# Shaping a nanobody against an NTF2 family protein

The starting design is a 112-residue nanobody that sits against a largely helical face of its target, a nuclear transport factor 2 (NTF2) family protein from Hyphomicrobiales. All structures and binding effects described here are computed, not measured.

Target sequence: MQTTSVSRQIADLDRALLEQRFATVLELCSKGDVEGVAAYFTPDVVYAGGTWRYYLLAQRREGREACAEMLRALYVTYESLGSRIDFLTVEGDRAALKRTTRLRHRGNGKVADVAICNFLRLRDGLICEYSEFPDTLAIAELDE

Starting nanobody: EVQLVESGGGLVQAGGSLRLSCVASGIDFDKAILAWYRQPPGNERDWVATIYKDAAMYADSVKGRFTVSRDNAKNTLYLQMNSLEPEDTATYYCWDYFNRIWGQGTLVTVSS

Modelled complex:
């Protein structure tokens, strides 16, 4: 009883703290703060790819500096006008985050609400691996 | 063939200004994501600025002093450097994110 109940309470607290941490990271994204976001990565972080339309944003990147380079390309192209975490699932050292982000394309001024899924692996409270899957139809319309 | 050619480097006194140019050929300049990096003597390359269309991002160390801009009619990327400090001494490179191509670099030396 106590061991199971205490373990569940610790897991729920850990999920709540992790959600708050991801909300903080998303706010840094809305400020275009690449260095602030990169501070939540391990030095050996891996961006495992995703489905961003542009190939340079879809490719695997290894290391904090390579991920920062990718983030600069992303943030100079799209401005985040705010995000909502729709849900977060956590199992062991892995997390799945579904969010809705209002994006403005800086090249044409178009705005859309884009569903984005992130799959993450954590080590010592930092992101050591992640991938990113936006709604590709919404992105295609935004890029036109 | 993709090619980036930097120019405009030179010797300048602290507090002075320089304008660097990077002429691009063989790329879709209108849609490019372009950047300036710099390599101080004996150090690694540091990011300076990135531009896409009219949107730009800057490293904290150069904000308010450096301005990146572009002229699409000339396929040229510019870096206006004001209030130069000795710490700005470096070889400056332009970078094309899409093709992952560097220019040859142009040396800027800032003397006190």

Residues are numbered sequentially along each chain, without an antibody numbering scheme. In the binder's CDR2 loop, T50, Y52 and M57 surround target V76, while K53 and A55 reach target G107 and R106. I33 of CDR1 rests on target A73, and framework W47 lies against target R72.

In CDR3, W95 hydrogen-bonds to target E69, Y97 covers target E69 and A73, and F98 meets target Y55. Binder R100 forms a salt bridge with target E69 but also lies near the like-charged target R61. Every mutation below is made in the binder, on the best design so far.

## CDR loops along the target's helices

How would I33T/Y52E/A55T change the binder's engagement with the target? It is predicted to weaken engagement sharply, and no reliable pose emerges. The original residues touch target A73, V76, T77, H105 and R106. Trading nonpolar surface for polar groups, especially a charge beside target V76, may be costly, though the mutations cannot be judged separately.

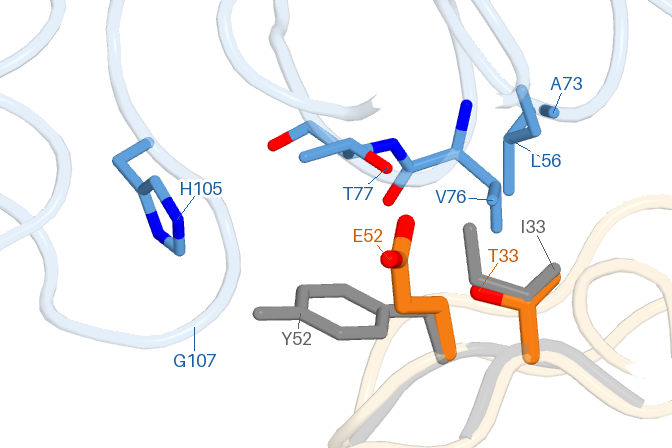
Y52E and I33T overlaid on the earlier pose near target A73, V76, T77 and H105, with old side chains gray, new ones orange and target residues blue. These views use one predicted model apiece and draw its polar contacts as dashes; a bond that most other predictions lack is treated as absent in the text.

Is Y97F a gain-of-affinity substitution? Yes, predicted affinity improves, and this becomes the best design so far. The ring keeps its contacts with target E69 and A73 and adds target L56, while the binder's framework Y37 gains a hydrogen bond to target R72. Only a hydroxyl is removed, which suggests that a plain hydrocarbon ring settles more easily into this partly nonpolar site.

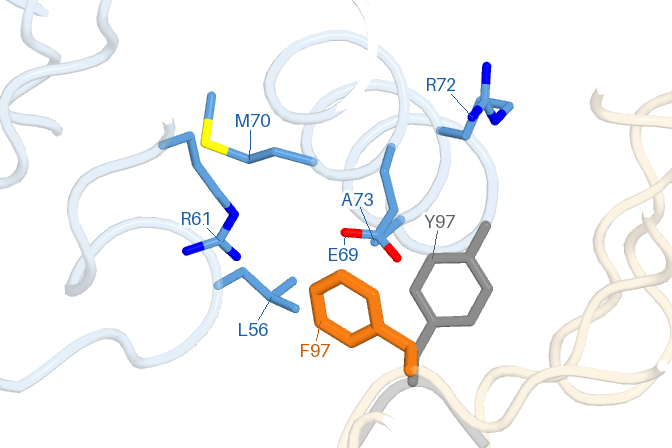
Y97F among target L56, R61, E69, M70, R72 and A73.

In which direction does Y52H/M57E/R100M shift affinity? Downward, and steeply, in the prediction, with the binder adopting a different pose. Binder H52 leaves target V76, T77 and H105 and only grazes target N108 and E144, while binder E57 finds no lasting partner. M100 gives up the salt bridge and lands among target Y54, A73, L74, T77 and Y78. New contacts in a displaced pose apparently do not replace the old grip around target V76.

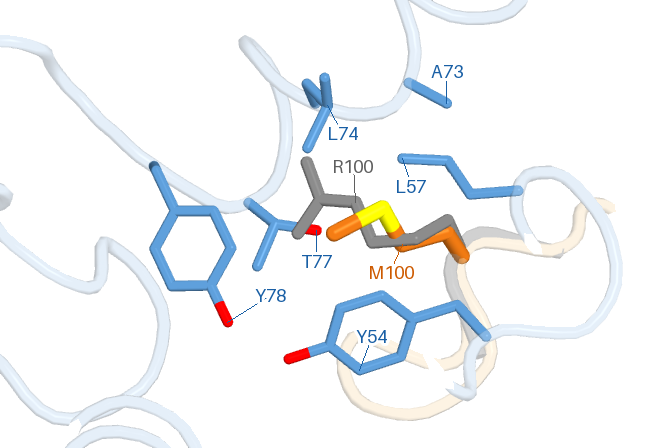
R100M, with the old binder overlaid on the new pose, near target Y54, A73, L74, T77 and Y78.

What would A55H/W95R/F98I do to engagement? It strengthens modelled engagement, and all three mutations are carried forward. Binder H55 adds a hydrogen bond to the backbone of target R106. R95 replaces tryptophan's hydrogen bond to target E69 with a salt bridge, as binder R100 leaves that glutamate and hydrogen-bonds to target Q59. Binder I98 meets target Y55, where phenylalanine had been against target L56, and F97 now reaches target M70. The new charge pairing is chemically sensible, but no single mutation can claim the gain.

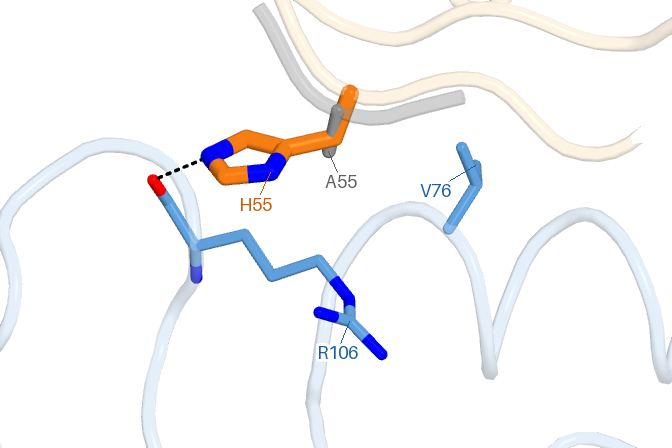
A55H beside target V76 and R106.

## Side chains facing target R106 and E69

Does H55F/R95W/I98F bring a gain in affinity? No, predicted affinity is about unchanged, so the best design so far stays. Binder F55 loses the backbone hydrogen bond but lies against target V76 as well as R106, and F98 turns to target Y54. W95 hydrogen-bonds to target E69, and binder R100 resumes its salt bridge there. These exchanges may offset the contacts lost by binder M57 and F97.

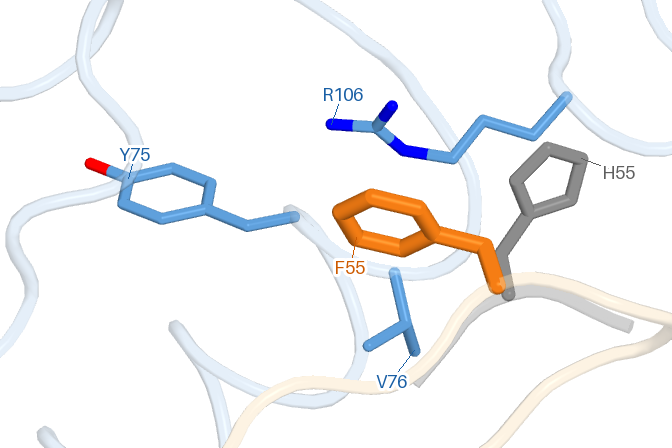
H55F near target Y75, V76 and R106.

Which way does H55S/F97Y/I98F move affinity? It likely drops a long way. Binder S55 hydrogen-bonds to the backbone of target V76 instead of R106, and F98 only brushes target Y55 and L56. Whereas F97 touches target Y55, L57, R61, E69, M70 and A73, tyrosine keeps just E69 and A73 of these and adds L56. The returning hydroxyl is a reasonable suspect, since its removal helped earlier.

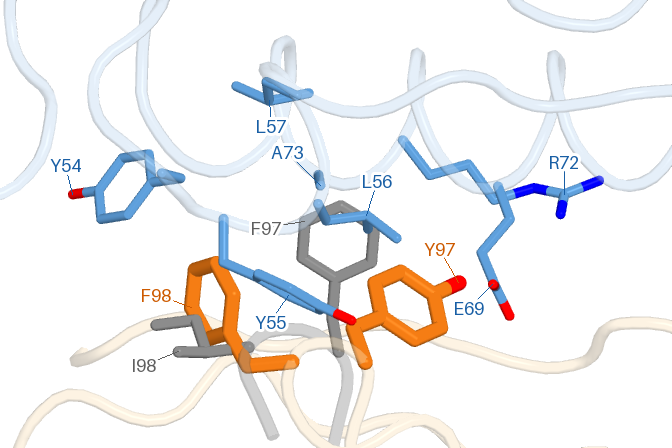
F97Y and I98F near target Y54, Y55, L56, L57, E69 and A73.

How would K31R/I33Q/F97Y affect engagement? It is expected to weaken it. Binder position 31 has no stable contact with either side chain. Q33 trades nonpolar contact with target Y55 and A73 for a hydrogen bond to target T77, and Y97 again misses target L57, R61 and M70. An added hydrogen bond evidently need not repay lost packing.

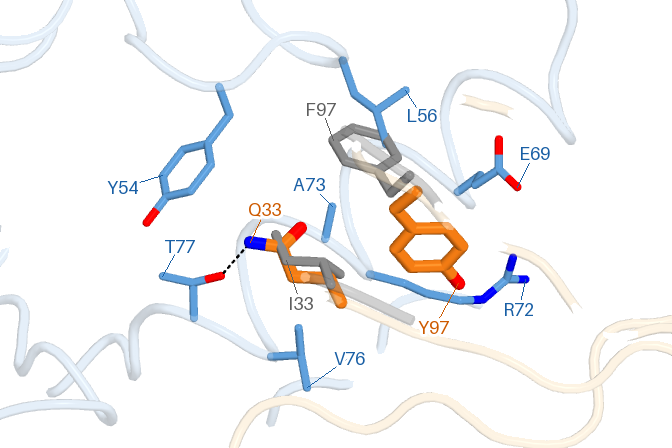
F97Y and I33Q near target L56, E69, R72, A73 and T77.

Is F97Q a gain-of-affinity substitution? No, predicted affinity falls sharply, and the binder cannot be placed with confidence. This mutation comes alone, so the loss belongs to position 97. A flexible, polar amide probably cannot replace a flat ring lying against target L57, M70 and A73.

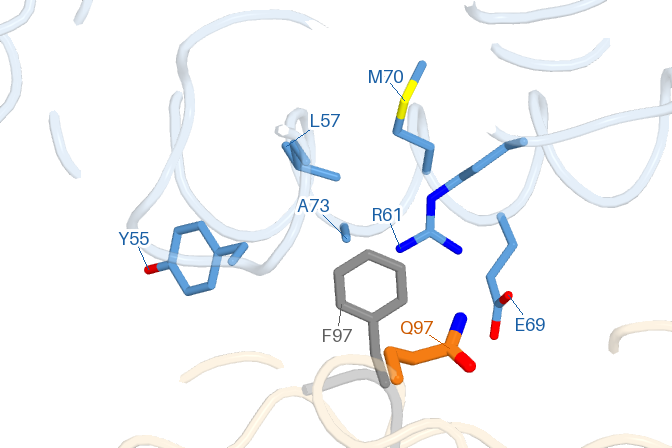
F97Q overlaid on the earlier pose among target Y55, L57, R61, E69, M70 and A73.

## CDR2 and the charge at position 95

In which direction does Y52W/M57Y/R95I shift affinity? Far downward, by prediction, with no dependable pose. Binder Y52 and M57, which flank target V76, both become bulkier, and isoleucine cannot keep the salt bridge to target E69. Crowding or the lost charge pairing could be responsible, but there is no pose to distinguish them.

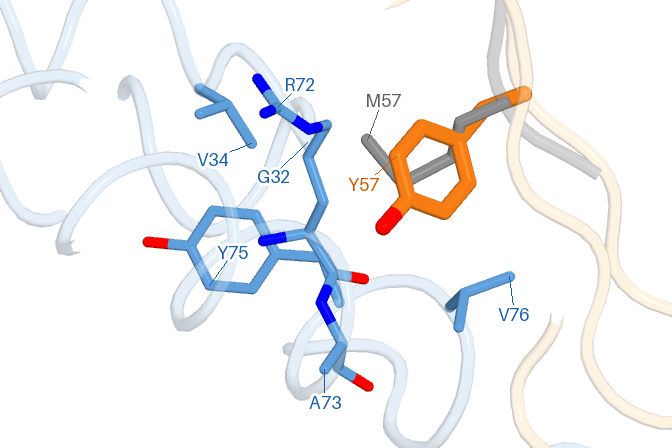
M57Y overlaid on the earlier pose near target V34, R72, Y75 and V76.

How would Y52R/R95E/I98A change engagement? It weakens computed engagement greatly, again leaving the pose uncertain. Arginine replaces the ring against target V76, T77 and H105, and alanine shortens the side chain that meets target Y55. Binder E95 would face target E69, likely turning attraction into repulsion, although its share of the loss is unknown.

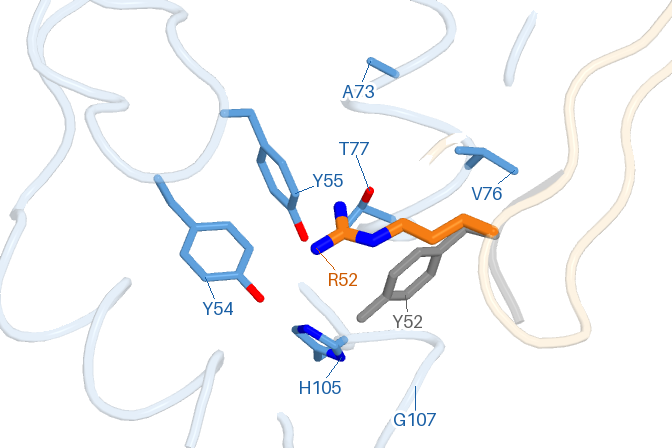
Y52R overlaid on the earlier pose near target V76, T77, H105 and G107.

Does K53I improve affinity? No, predicted affinity stays about level, and the mutation is not kept. Lysine rests against target G107, whereas isoleucine hardly reaches it. Binder Y37 gains a hydrogen bond to target E65. The contact at position 53 seems peripheral.

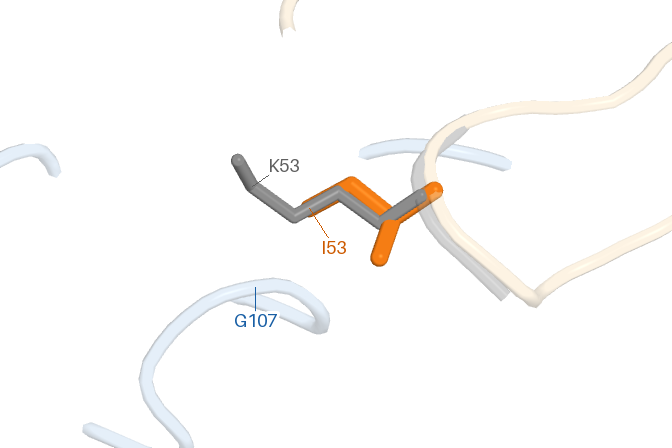
K53I beside target G107.

Which way does Y52F/H55F/R95K move affinity? Neither way: it is likely about unchanged, and the best design so far stands. Binder F52 keeps tyrosine's contacts with target V76, T77 and H105, and K95 keeps the salt bridge to target E69. Binder F55 again swaps a hydrogen bond for contact with target V76, while I98 leaves target Y55. Preserving the ring at 52 and the charge at 95 may matter more than the exact residues.

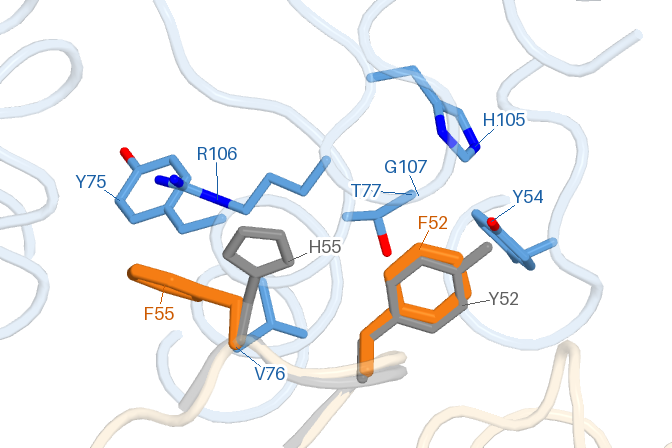
Y52F and H55F near target V76, T77, H105, R106 and G107.

## Side-chain size across CDR2 and CDR3

What would Y52L/F97L/I98T do to engagement? It is predicted to weaken it. Binder L52 holds target V76 and T77 but loses H105, L97 reaches only target L56 and E69, and T98 scarcely meets target Y55. Leucine is hydrophobic, but it seems to cover these surfaces less well than a broad ring.

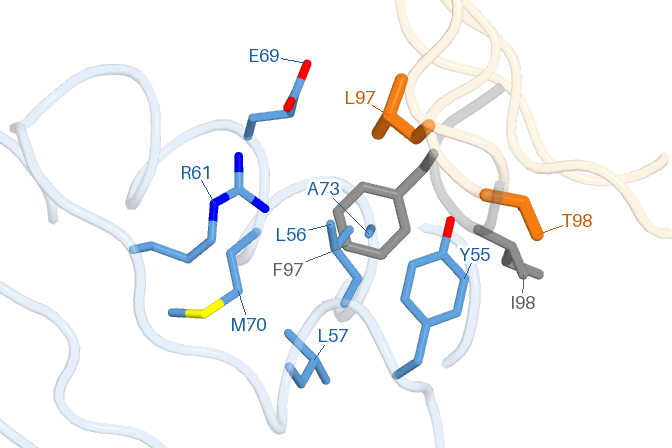
F97L and I98T near target Y55, L56, L57, E69, M70 and A73.

Is I98M a gain-of-affinity substitution? No, modelled affinity is much the same, so it is set aside. The side chain moves from target Y55 to target Y54 and L56. Elsewhere, binder Y37 hydrogen-bonds to target E65 and K53 loses target G107. This patch appears to accept either nonpolar shape.

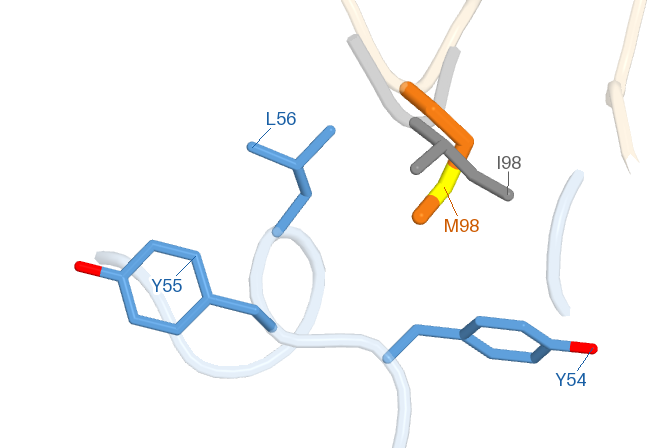
I98M beside target Y54, Y55 and L56.

In which direction does H55A/R95W/F97Y shift affinity? Predicted affinity drops steeply. Binder A55 still touches target R106 but cannot make histidine's hydrogen bond, W95 exchanges the salt bridge to target E69 for a hydrogen bond, and Y97 again loses target L57, R61 and M70. Binder M57, I98 and R100 also shed contacts. Since W95 was tolerated in an earlier combination, suspicion falls mainly on the tyrosine.

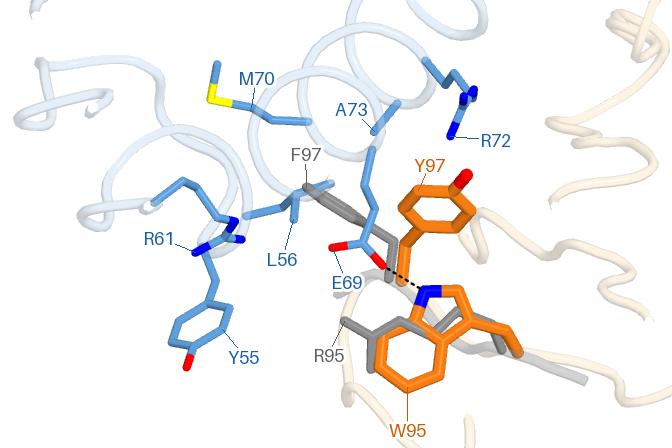
F97Y and R95W near target L56, R61, E69, M70 and A73.

How would A56E/R95L/I98M change engagement? It is expected to weaken it greatly. Binder A56 only skims target V76, and glutamate there makes no lasting contact. Neither does L95, so its link to target E69 is gone. M98 shifts to target Y54, and binder I33, F97 and R100 lose contacts too. Because I98M alone is neutral, the likelier causes are the missing polar partner for target E69 or the new charge at binder position 56.

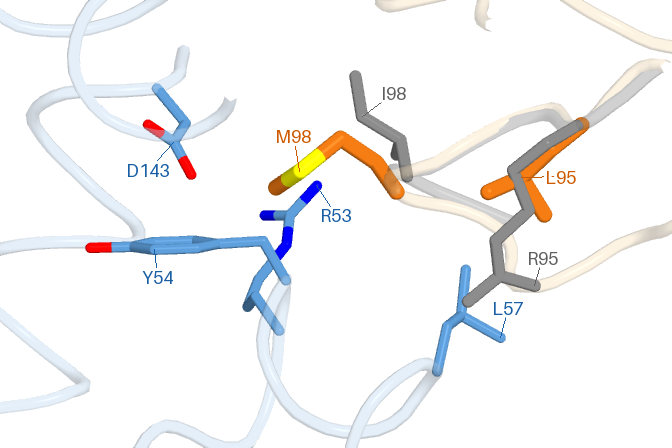
I98M and R95L, with the old binder overlaid on the new pose, near target R53, Y54, L57 and D143.

Does H55A raise affinity? No, predicted affinity is essentially unchanged, and histidine stays. Alanine still rests against target R106, without the backbone hydrogen bond. That bond therefore seems to contribute little, which suggests that the earlier gain from A55H/W95R/F98I owes more to the CDR3 mutations.

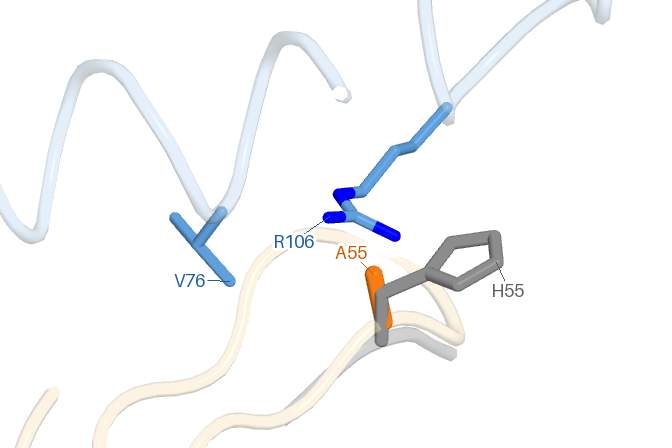
H55A beside target V76 and R106.

Which way does Y52W/I98M/R100E move affinity? Upward: affinity likely rises, and these mutations are kept. Binder W52 holds target V76 and T77 and reaches R106 and G107 in place of H105. M98 leaves target Y55 and only grazes L56, while E100 trades the hydrogen bond to target Q59 for contact with target L56. Binder I33 gains target T77, Y37 bonds to target E65, and K53 loses target G107.

With I98M neutral alone, the larger ring or the charge reversal probably helps. Glutamate may suit the vicinity of target R61, though no salt bridge appears. Tryptophan's fit here also suggests that the earlier Y52W/M57Y/R95I design suffered from its other mutations.

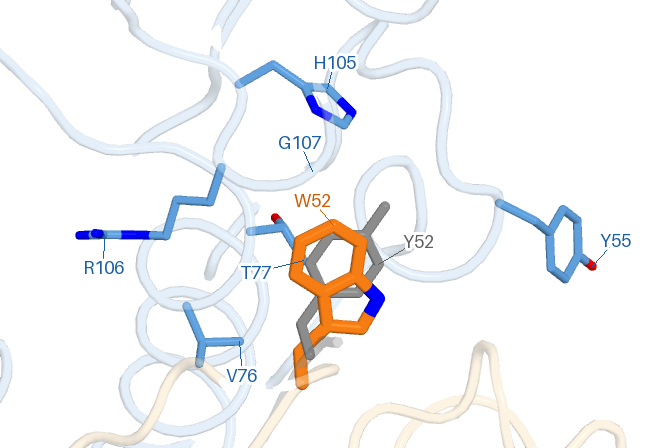
Y52W near target V76, T77, H105, R106 and G107.

## What this target wants from a binder

That last design is the best overall. It differs from the start by Y52W/A55H/W95R/Y97F/F98M/R100E and is predicted to bind far better, with a confidently modelled interface, although binder D60 lies near the like-charged target E35.

Final nanobody: EVQLVESGGGLVQAGGSLRLSCVASGIDFDKAILAWYRQPPGNERDWVATIWKDHAMYADSVKGRFTVSRDNAKNTLYLQMNSLEPEDTATYYCRDFMNEIWGQGTLVTVSS

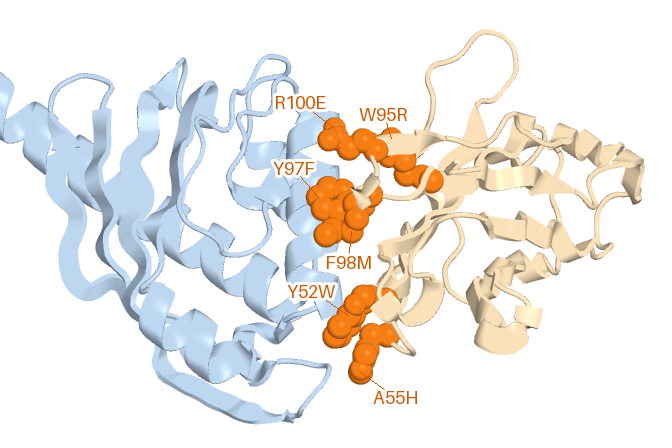
The whole final complex, with the target pale blue, the binder pale orange and side chains that differ from the start shown as orange spheres.

The predictions most clearly favor phenylalanine at binder position 97, set among target L56, L57, R61, E69, M70 and A73. Every design with tyrosine, leucine or glutamine in its place fares worse. They also favor a large aromatic ring at 52 against target V76 and T77, supported by binder I33, T50 and M57. At 95 they favor a partner for target E69: arginine, lysine or, in some combinations, hydrogen-bonding tryptophan. The framework contributes too, with binder W47 against target R72 and Y37 hydrogen-bonding to target E65 and R72.

Binder positions 53, 55 and 98 look more forgiving, and glutamate at 100 is favored only as part of a combination. The predictions argue against charged residues at 52, aliphatic or acidic residues at 95, and replacing I33 or M57, although each of these was tried only alongside other mutations. Overall, they favor well-fitted rings and a polar partner for target E69 over extra hydrogen bonds gained at the expense of packing.